A nanobody against a putative lyase from Methanobrevibacter woesei

The surface covered by this nanobody was a stretch of β-strands and adjoining loops on a putative lyase from Methanobrevibacter woesei, with acidic side chains beside hydrophobic patches. None of these binders was made or assayed; all structures and binding effects are computed predictions.

Target sequence: METIIYSTLQFNIMNIRYTTIIVNDMEESVNFYKEVFGFEVEKELNMPDKQIKFLTGENGSGVELIKEEDTEIGLNAIAVSVDDVEKAIEEIKSKIPTVEVQIVDVPNGKLGFVSDPNGVTIAISQK

Starting nanobody: QVQLVESGGGVVQPGRSLRLSCAASGSLSLFKIIGWYRQAPGKQRELVASIRNSDGKLNYADSVKGRFTISRDNSKNTMYLQMNSLKPEDTAVYYCYAKLDPKFTPLPPEYNSYWGQGTQVTVSS

The two are predicted to dock like this:
Amino acid sequence: METIIYSTLQFNIMNIRYTTIIVNDMEESVNFYKEVFGFEVEKELNMPDKQIKFLTGENGSGVELIKEEDTEIGLNAIAVSVDDVEKAIEEIKSKIPTVEVQIVDVPNGKLGFVSDPNGVTIAISQK
Amino acid sequence: QVQLVESGGGVVQPGRSLRLSCAASGSLSLFKIIGWYRQAPGKQRELVASIRNSDGKLNYADSVKGRFTISRDNSKNTMYLQMNSLKPEDTAVYYCYAKLDPKFTPLPPEYNSYWGQGTQVTVSS
Repeated sequence: METIIYSTLQFNIMNIRYTTIIVNDMEESVNFYKEVFGFEVEKELNMPDKQIKFLTGENGSGVELIKEEDTEIGLNAIAVSVDDVEKAIEEIKSKIPTVEVQIVDVPNGKLGFVSDPNGVTIAISQK
Repeated sequence: QVQLVESGGGVVQPGRSLRLSCAASGSLSLFKIIGWYRQAPGKQRELVASIRNSDGKLNYADSVKGRFTISRDNSKNTMYLQMNSLKPEDTAVYYCYAKLDPKFTPLPPEYNSYWGQGTQVTVSS
């Protein structure tokens, strides 16, 4: 029986959704992930100042590739998806009380931002 | 939300000058890059000129170097594009542009750039 009387036990599960990478050449980078890992382009955003492509595997996780001038090439951020952004932030602060967490509003909800101990940007977003 | 409002477009003869203005609803110090893009009929929007806030570095498209000058007035939260020696090829809609500095406002790339409504510049005899 797969009746989920324990659905609340999965509350606030966190998963890495995308790793954001600033690329030097978009076509070359897309081909690398497609040919080496079998990822497929899930979504594209073409803006006048930047080009963004999301590539994912079968589990729906993957990379966000960004071609944008005046931005450092390489690892830019890790996107973690959570069930509840505000609750996740409270948990992070309880575990590391000195951490600085910024919350911002975007059209589809709230995002949290923290830095890991190495200076890596972690973006926290609603599933 | 940041709002950008352009003014100063119009119809001019070749060889003449125009000055575009862009007023921002907030402090220009919040942006990493400010500048101007343009879009001619049937073409992609392209960079015309920009200022990098951290060091004041200016960047110009090759087609406008020596003719156009970008500047800013922080006390008025306004940026300008002085366009001299205008050519028919400069005919386009000109857009004011600003990219947020992540150190002040961390937004994902989908939401960190702002655009004005555009102002038409037509160079025609």

Numbering runs sequentially along each chain, without an antibody scheme. At the start, the binder's framework lay against target Pro48 and Asp49, while CDR1 and CDR2 met target Asp70. CDR3 reached across the strands, from target Lys50 and Glu68 to Gln102 and Phe113. Each design was compared with the reference, the best design up to that point. Swaps always refer to the binder.

1. My read on Pro106→Lys with Glu110→Trp, both in CDR3, was a large predicted loss in affinity. Pro106 had rested on target Gln102 and Phe113, and Glu110 had touched target Leu45, close to the like charge of Glu64. The variant could not be placed reliably, so there were no new contacts to explain the loss. The starting design remained the reference.

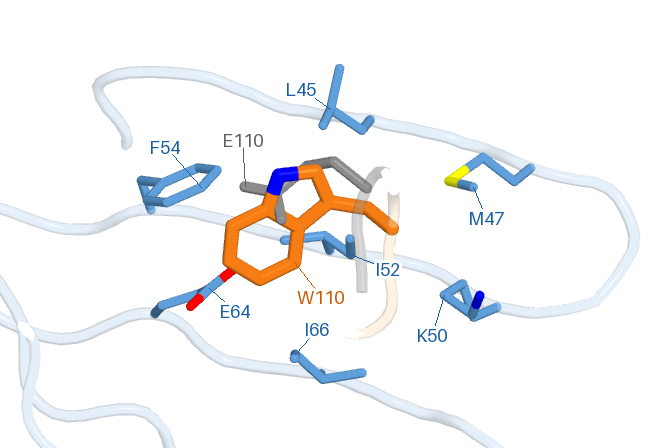
Glu110→Trp laid onto the earlier pose near target Leu45, Ile52, Phe54 and Glu64, with the old side chain gray, the new one orange and target residues blue. These views use one predicted model apiece and draw its polar contacts as dashes; only those that persist from model to model count as bonds in the text.

2. In this binder, Arg52→Trp in CDR2 with Asn112→Ser in CDR3 reduced predicted binding. Arg52 had formed a salt bridge with target Asp70, whereas tryptophan merely leaned against it. Ser112 kept the hydrogen bond to target Lys50, making the lost charge pair the likelier cause. Neither swap was kept.

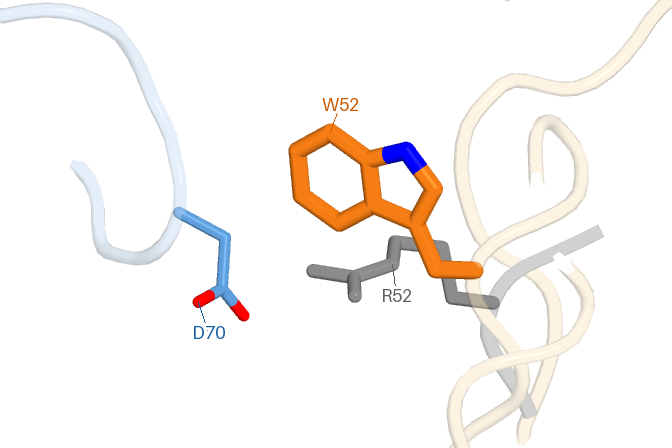
Arg52→Trp beside target Asp70.

3. The CDR3 variant Pro106→Tyr with Glu110→Arg came out as affinity-enhancing in the prediction. Arg110 replaced a likely repulsion from target Glu64 with a salt bridge, hydrogen-bonded to Tyr18 and lay along Ile52 and Phe54. Tyr106 extended proline's footprint to target Glu100, Val114 and Ser115, hydrogen-bonding to Glu100 and making backbone hydrogen bonds with Gln102 and Thr121. Binder Thr105 also gained a bond to Gln102, though a few hydrophobic contacts elsewhere lapsed. Either swap could have helped, and both entered the new reference.

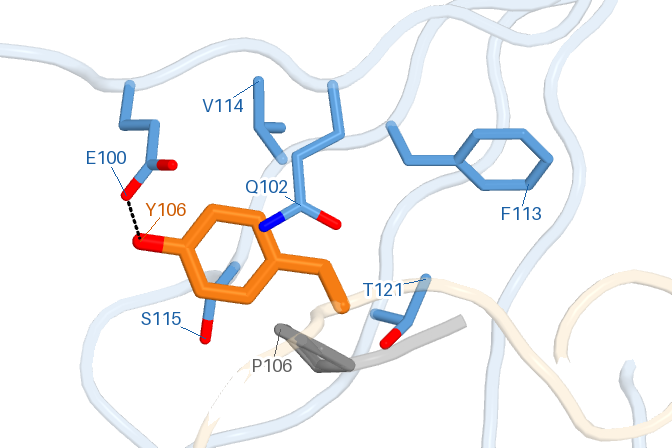
Pro106→Tyr near target Glu100, Gln102, Phe113 and Thr121, with the old binder laid onto the new pose.

4. Lys99→Arg with Pro109→Ala, both in CDR3, was predicted to benefit binding. Arg99 kept lysine's salt bridge to target Glu68 and also hydrogen-bonded to Thr71 and the Glu69 backbone, as its broad guanidinium group allows. Ala109 gave up target Ile22, retained Ile66 and Lys50, and added a backbone hydrogen bond to Asn76, perhaps because alanine has the amide hydrogen that proline lacks. The pair was carried forward as the reference.

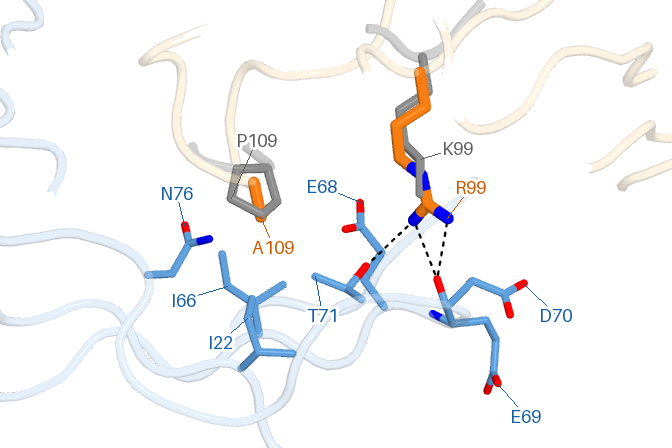
Pro109→Ala and Lys99→Arg among target Ile22, Ile66, Glu68, Glu69, Thr71 and Asn76.

5. For Arg99→Ser with Arg110→Leu, I read the prediction as a large loss in affinity. Both salt bridges disappeared: Ser99 managed only a hydrogen bond to target Glu68, and Leu110 left Glu64, Ile52 and Phe54 to graze Met47. The binder shifted, losing hydrogen bonds from its Lys32, Thr105 and Tyr106. The arginines may have anchored the whole arrangement, and the reference kept them.

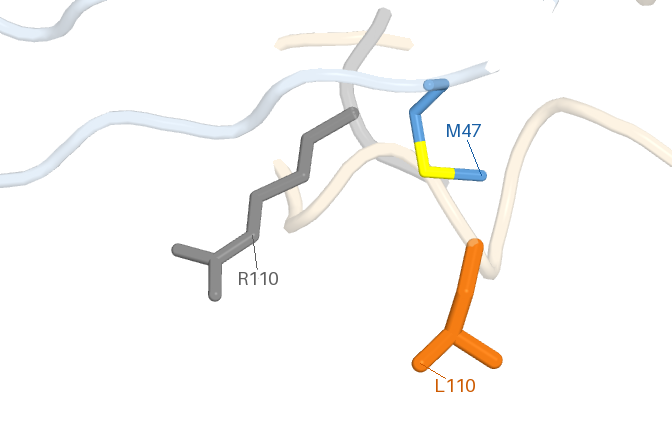
Arg110→Leu near target Met47, with the old binder laid onto the new pose.

6. Tyr106→Asn with Arg110→Asn weakened predicted binding. Asn106 still touched target Gln102, Phe113 and Val114 but no longer reached Glu100 or Ser115. Asn110 hydrogen-bonded to target Glu64 and touched Ile66, without the salt bridge or the contact with Ile52 and Phe54. Short, neutral amides seemed a poor substitute for the longer side chains, and the reference stood.

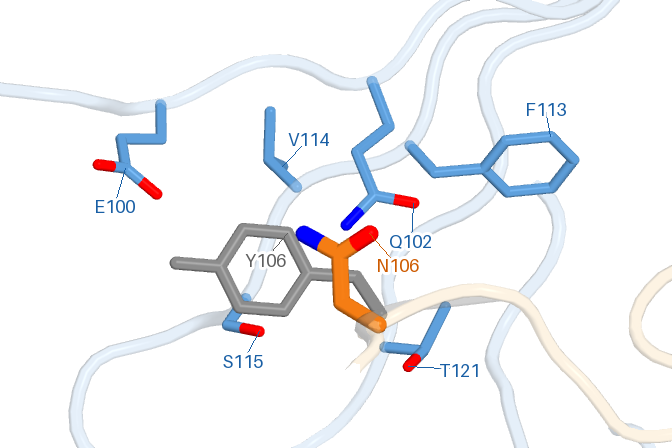
Tyr106→Asn near target Glu100, Gln102, Phe113 and Ser115.

7. The variant Arg99→Tyr with Tyr111→Val, both in CDR3, was predicted to be strongly affinity-lowering. It removed the arginine that held the target's Glu68 loop and the ring that lay on target Leu111 and Phe113. No dependable binding arrangement emerged, so I could not apportion the loss. Both swaps were dropped.

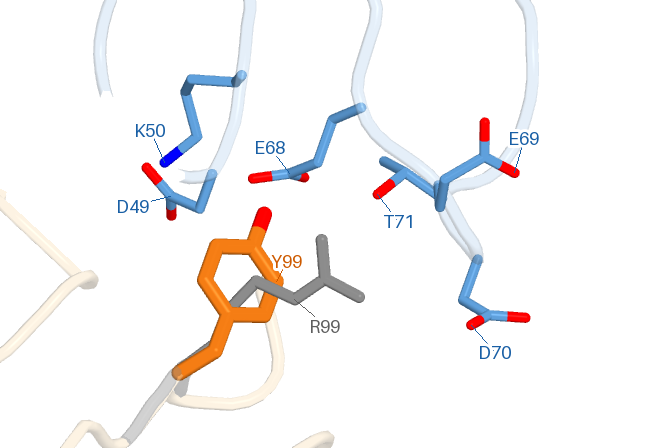
Arg99→Tyr laid onto the earlier pose near target Glu68, Glu69, Asp70 and Thr71.

8. Relative to the reference, Arg110→Asn with Tyr111→Phe was expected to be very detrimental to binding. Asn110 again traded the salt bridge with target Glu64 for a hydrogen bond and left Ile52 and Phe54. Phe111 kept tyrosine's contacts with target Leu111 and Phe113. That pointed toward position 110, although the contacts did not explain why the loss exceeded that of design 6. The reference was unchanged.

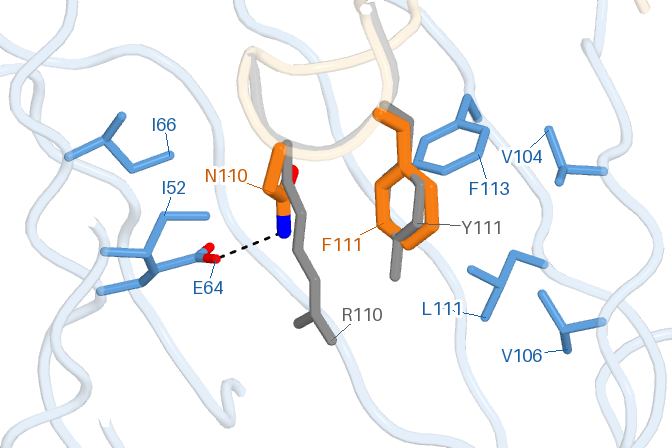
Arg110→Asn and Tyr111→Phe near target Ile52, Glu64, Ile66, Leu111 and Phe113.

9. My reading of Tyr97→Met with Tyr106→Arg, both in CDR3, was a predicted drop in affinity. Tyr97 had rested against target Asp49 and hydrogen-bonded to it; methionine found no lasting partner. Arg106 kept the backbone bonds and hydrogen-bonded to target Ser115, but left Phe113 and Val114 and, despite its charge, did not pair with Glu100. Both positions gave something up, and neither swap was retained.

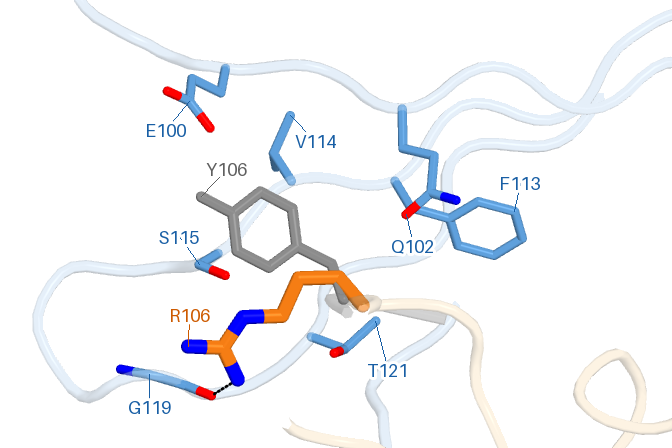
Tyr106→Arg near target Glu100, Gln102, Phe113, Ser115 and Thr121.

10. In this nanobody, Thr105→Leu with Tyr106→Phe in CDR3 lowered computed affinity. Leu105 only brushed target Gln102, where threonine had made a hydrogen bond. Phe106 covered the same patch as tyrosine but lost the hydrogen bond to target Glu100 and the backbone bond with Gln102. Hydrophobic coverage alone apparently could not replace these polar links, and the reference stayed.

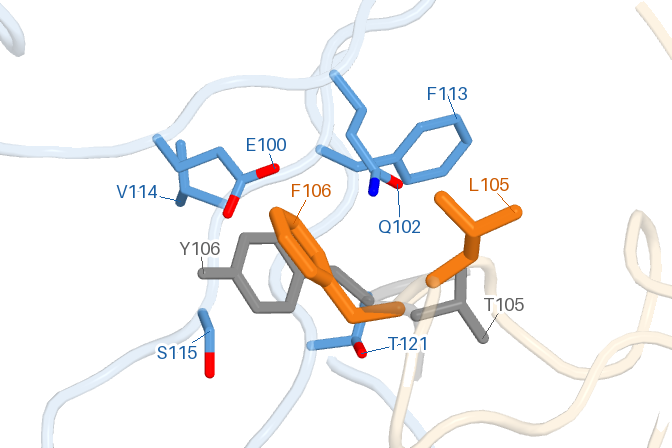
Tyr106→Phe and Thr105→Leu near target Glu100, Gln102 and Phe113.

11. The variant Arg52→Tyr with Asn112→Gln was classed as affinity-lowering by the prediction. Tyr52 touched and hydrogen-bonded to target Asp70 but could not form a salt bridge. Gln112, one methylene longer than asparagine, lost the hydrogen bonds to target Lys50 and Glu68, and binder Ala109 slipped from Lys50 and Ile66. As in design 2, an aromatic at 52 accompanied a loss, though here position 112 could equally have been responsible. The pair was set aside.

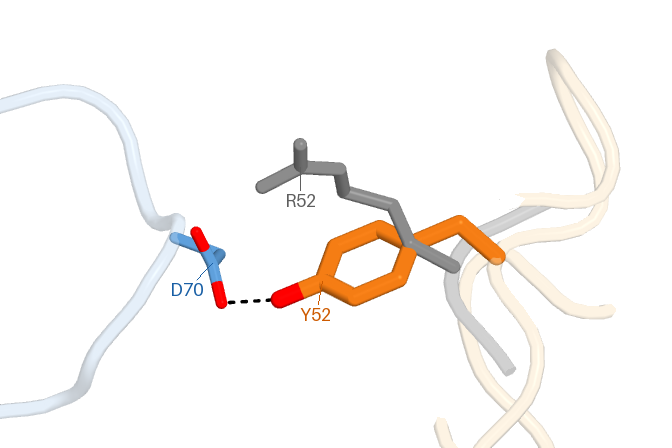
Arg52→Tyr beside target Asp70.

12. Tyr106→Lys with Leu107→Val, both in CDR3, was expected to favor binding over the reference. Lys106 formed a salt bridge with target Glu100 while keeping contact with Phe113 and Val114 and the backbone bonds with Gln102 and Thr121. Val107 retained target Phe113 but let go of Val104. The new charge pair was the plausible gain, though it was not isolated. Lys106 had also appeared in design 1, which suggested that Trp110 or the different background had been the trouble there. This design became the reference.

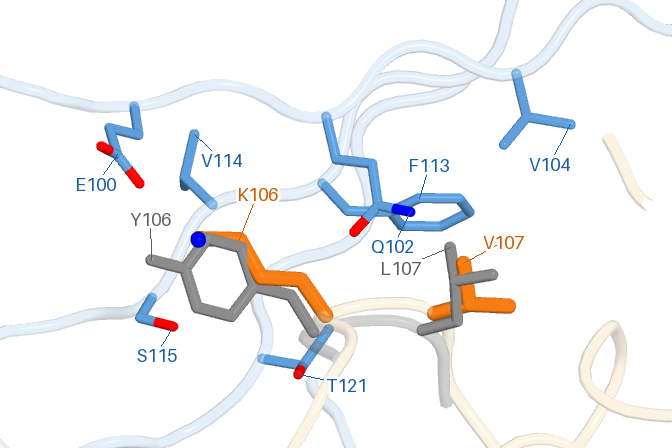
Tyr106→Lys and Leu107→Val near target Glu100, Gln102, Val104 and Phe113.

13. I read Ile33→His in CDR1 with Ser113→Glu in CDR3 as a steep predicted loss in affinity. Ile33 had only skimmed target Asp70, whereas Ser113 had hydrogen-bonded to target Asp49 and Lys50. A larger, negative side chain beside Asp49 might have been repelled, but without a trustworthy model of the complex that remained a guess. Neither swap was kept.

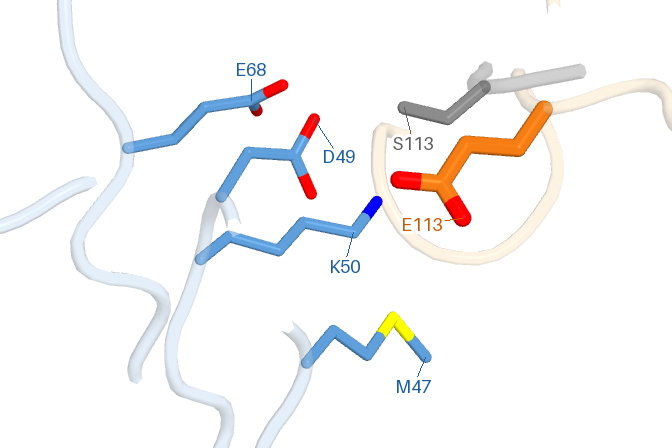
Ser113→Glu near target Met47, Asp49, Lys50 and Glu68.

14. Here Tyr111→Thr with Ser113→Gly sharply reduced predicted binding. Thr111 still touched target Phe113 but lost Leu111, and Gly113, with no hydroxyl, lost the hydrogen bonds to target Asp49 and Lys50. Binder Lys106 also gave up contacts with target Glu100, Gln102 and Phe113, suggesting that the disturbance spread along CDR3. The reference held.

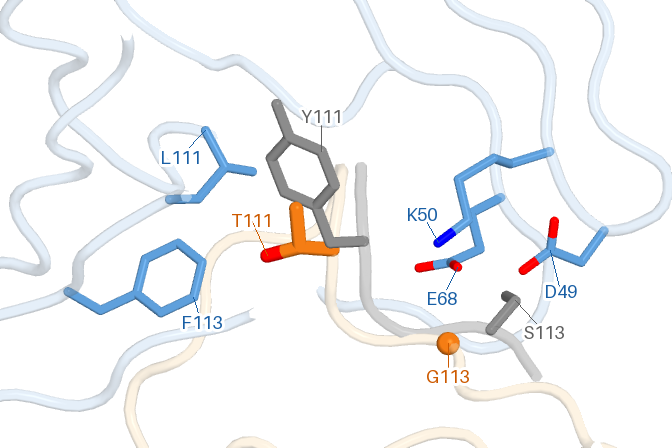
Tyr111→Thr and Ser113→Gly near target Asp49, Lys50, Leu111 and Phe113.

15. The CDR3 variant Pro108→Met with Asn112→Lys emerged as affinity-lowering in the calculation. Met108 kept proline's contacts with target Ala77 and Phe113 and exchanged Thr121 for Thr20. Lys112 made no persistent contact, forfeiting the hydrogen bond to target Lys50, whose charge may have repelled it. Binder Ala109 also lost Lys50, and Arg110 lost Phe54. New contacts from binder Lys106 and Val107 apparently did not compensate, and the swaps were dropped.

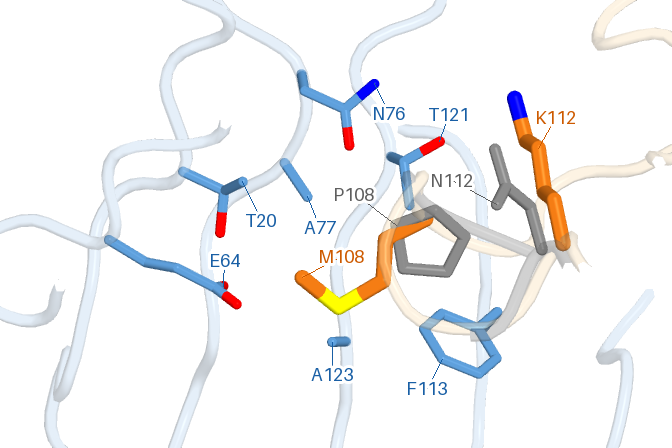
Pro108→Met and Asn112→Lys near target Thr20, Glu64, Ala77, Phe113 and Thr121.

16. Against the reference, Tyr111→Pro with Ser113→Gly was predicted to be highly detrimental to binding. It removed the ring on target Leu111 and Phe113 and the hydroxyl beside Asp49 and Lys50, and no credible placement of the binder remained. Proline may also have distorted the loop, but Gly113 was shared with design 14, so I could not single proline out. The reference was retained.

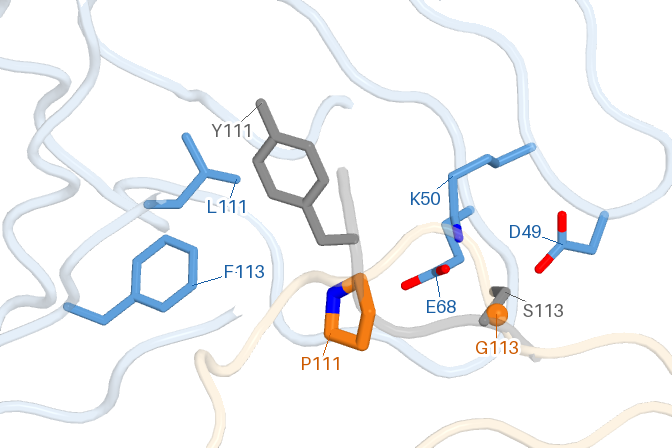
Tyr111→Pro and Ser113→Gly laid onto the earlier pose near target Asp49, Lys50, Leu111 and Phe113.

The best overall was design 12, with a confidently modelled interface and far better predicted binding than the start. It differed from the starting nanobody by Lys99→Arg, Pro106→Lys, Leu107→Val, Pro109→Ala and Glu110→Arg, all in CDR3.

Final nanobody: QVQLVESGGGVVQPGRSLRLSCAASGSLSLFKIIGWYRQAPGKQRELVASIRNSDGKLNYADSVKGRFTISRDNSKNTMYLQMNSLKPEDTAVYYCYARLDPKFTKVPARYNSYWGQGTQVTVSS

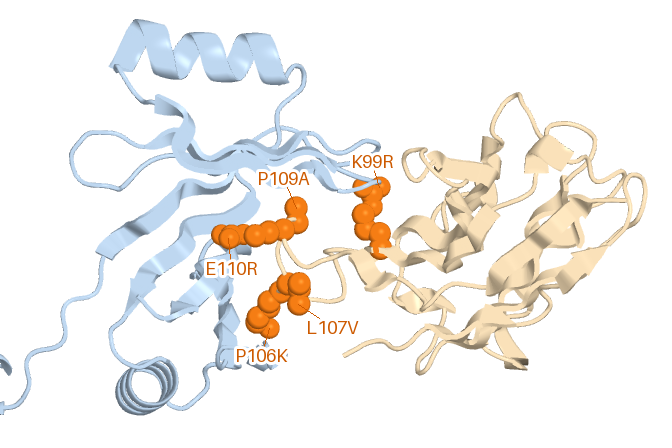
The whole final complex, with the target pale blue, the binder pale orange and side chains that differ from the start as orange spheres.

Because swaps came in pairs, the preferences of individual positions remained inferences. Above all, the predictions favored positive side chains placed to reach the target's carboxylates: binder Arg52 to Asp70, Arg99 to Glu68, Lys106 to Glu100 and Arg110 to Glu64. Charge alone did not seem sufficient, since Arg106 and Lys112 found no acidic partner.

Between those salt bridges, the predictions favored hydrogen-bonding side chains: binder Tyr97 and Ser113 at target Asp49, Asn112 and Ser113 at Lys50, and Thr105 at Gln102. Binder Val107, Pro108 and Tyr111 covered target Phe113, and a small residue with a free backbone amide suited position 109. Framework Tyr37, Arg45 and Trp115 sat against target Pro48 but were never varied.

The predictions argued against neutral replacements for the arginines, an acid at 110, longer side chains at 112, and any of the tested departures from Tyr111 or Ser113, each of which accompanied a large computed loss.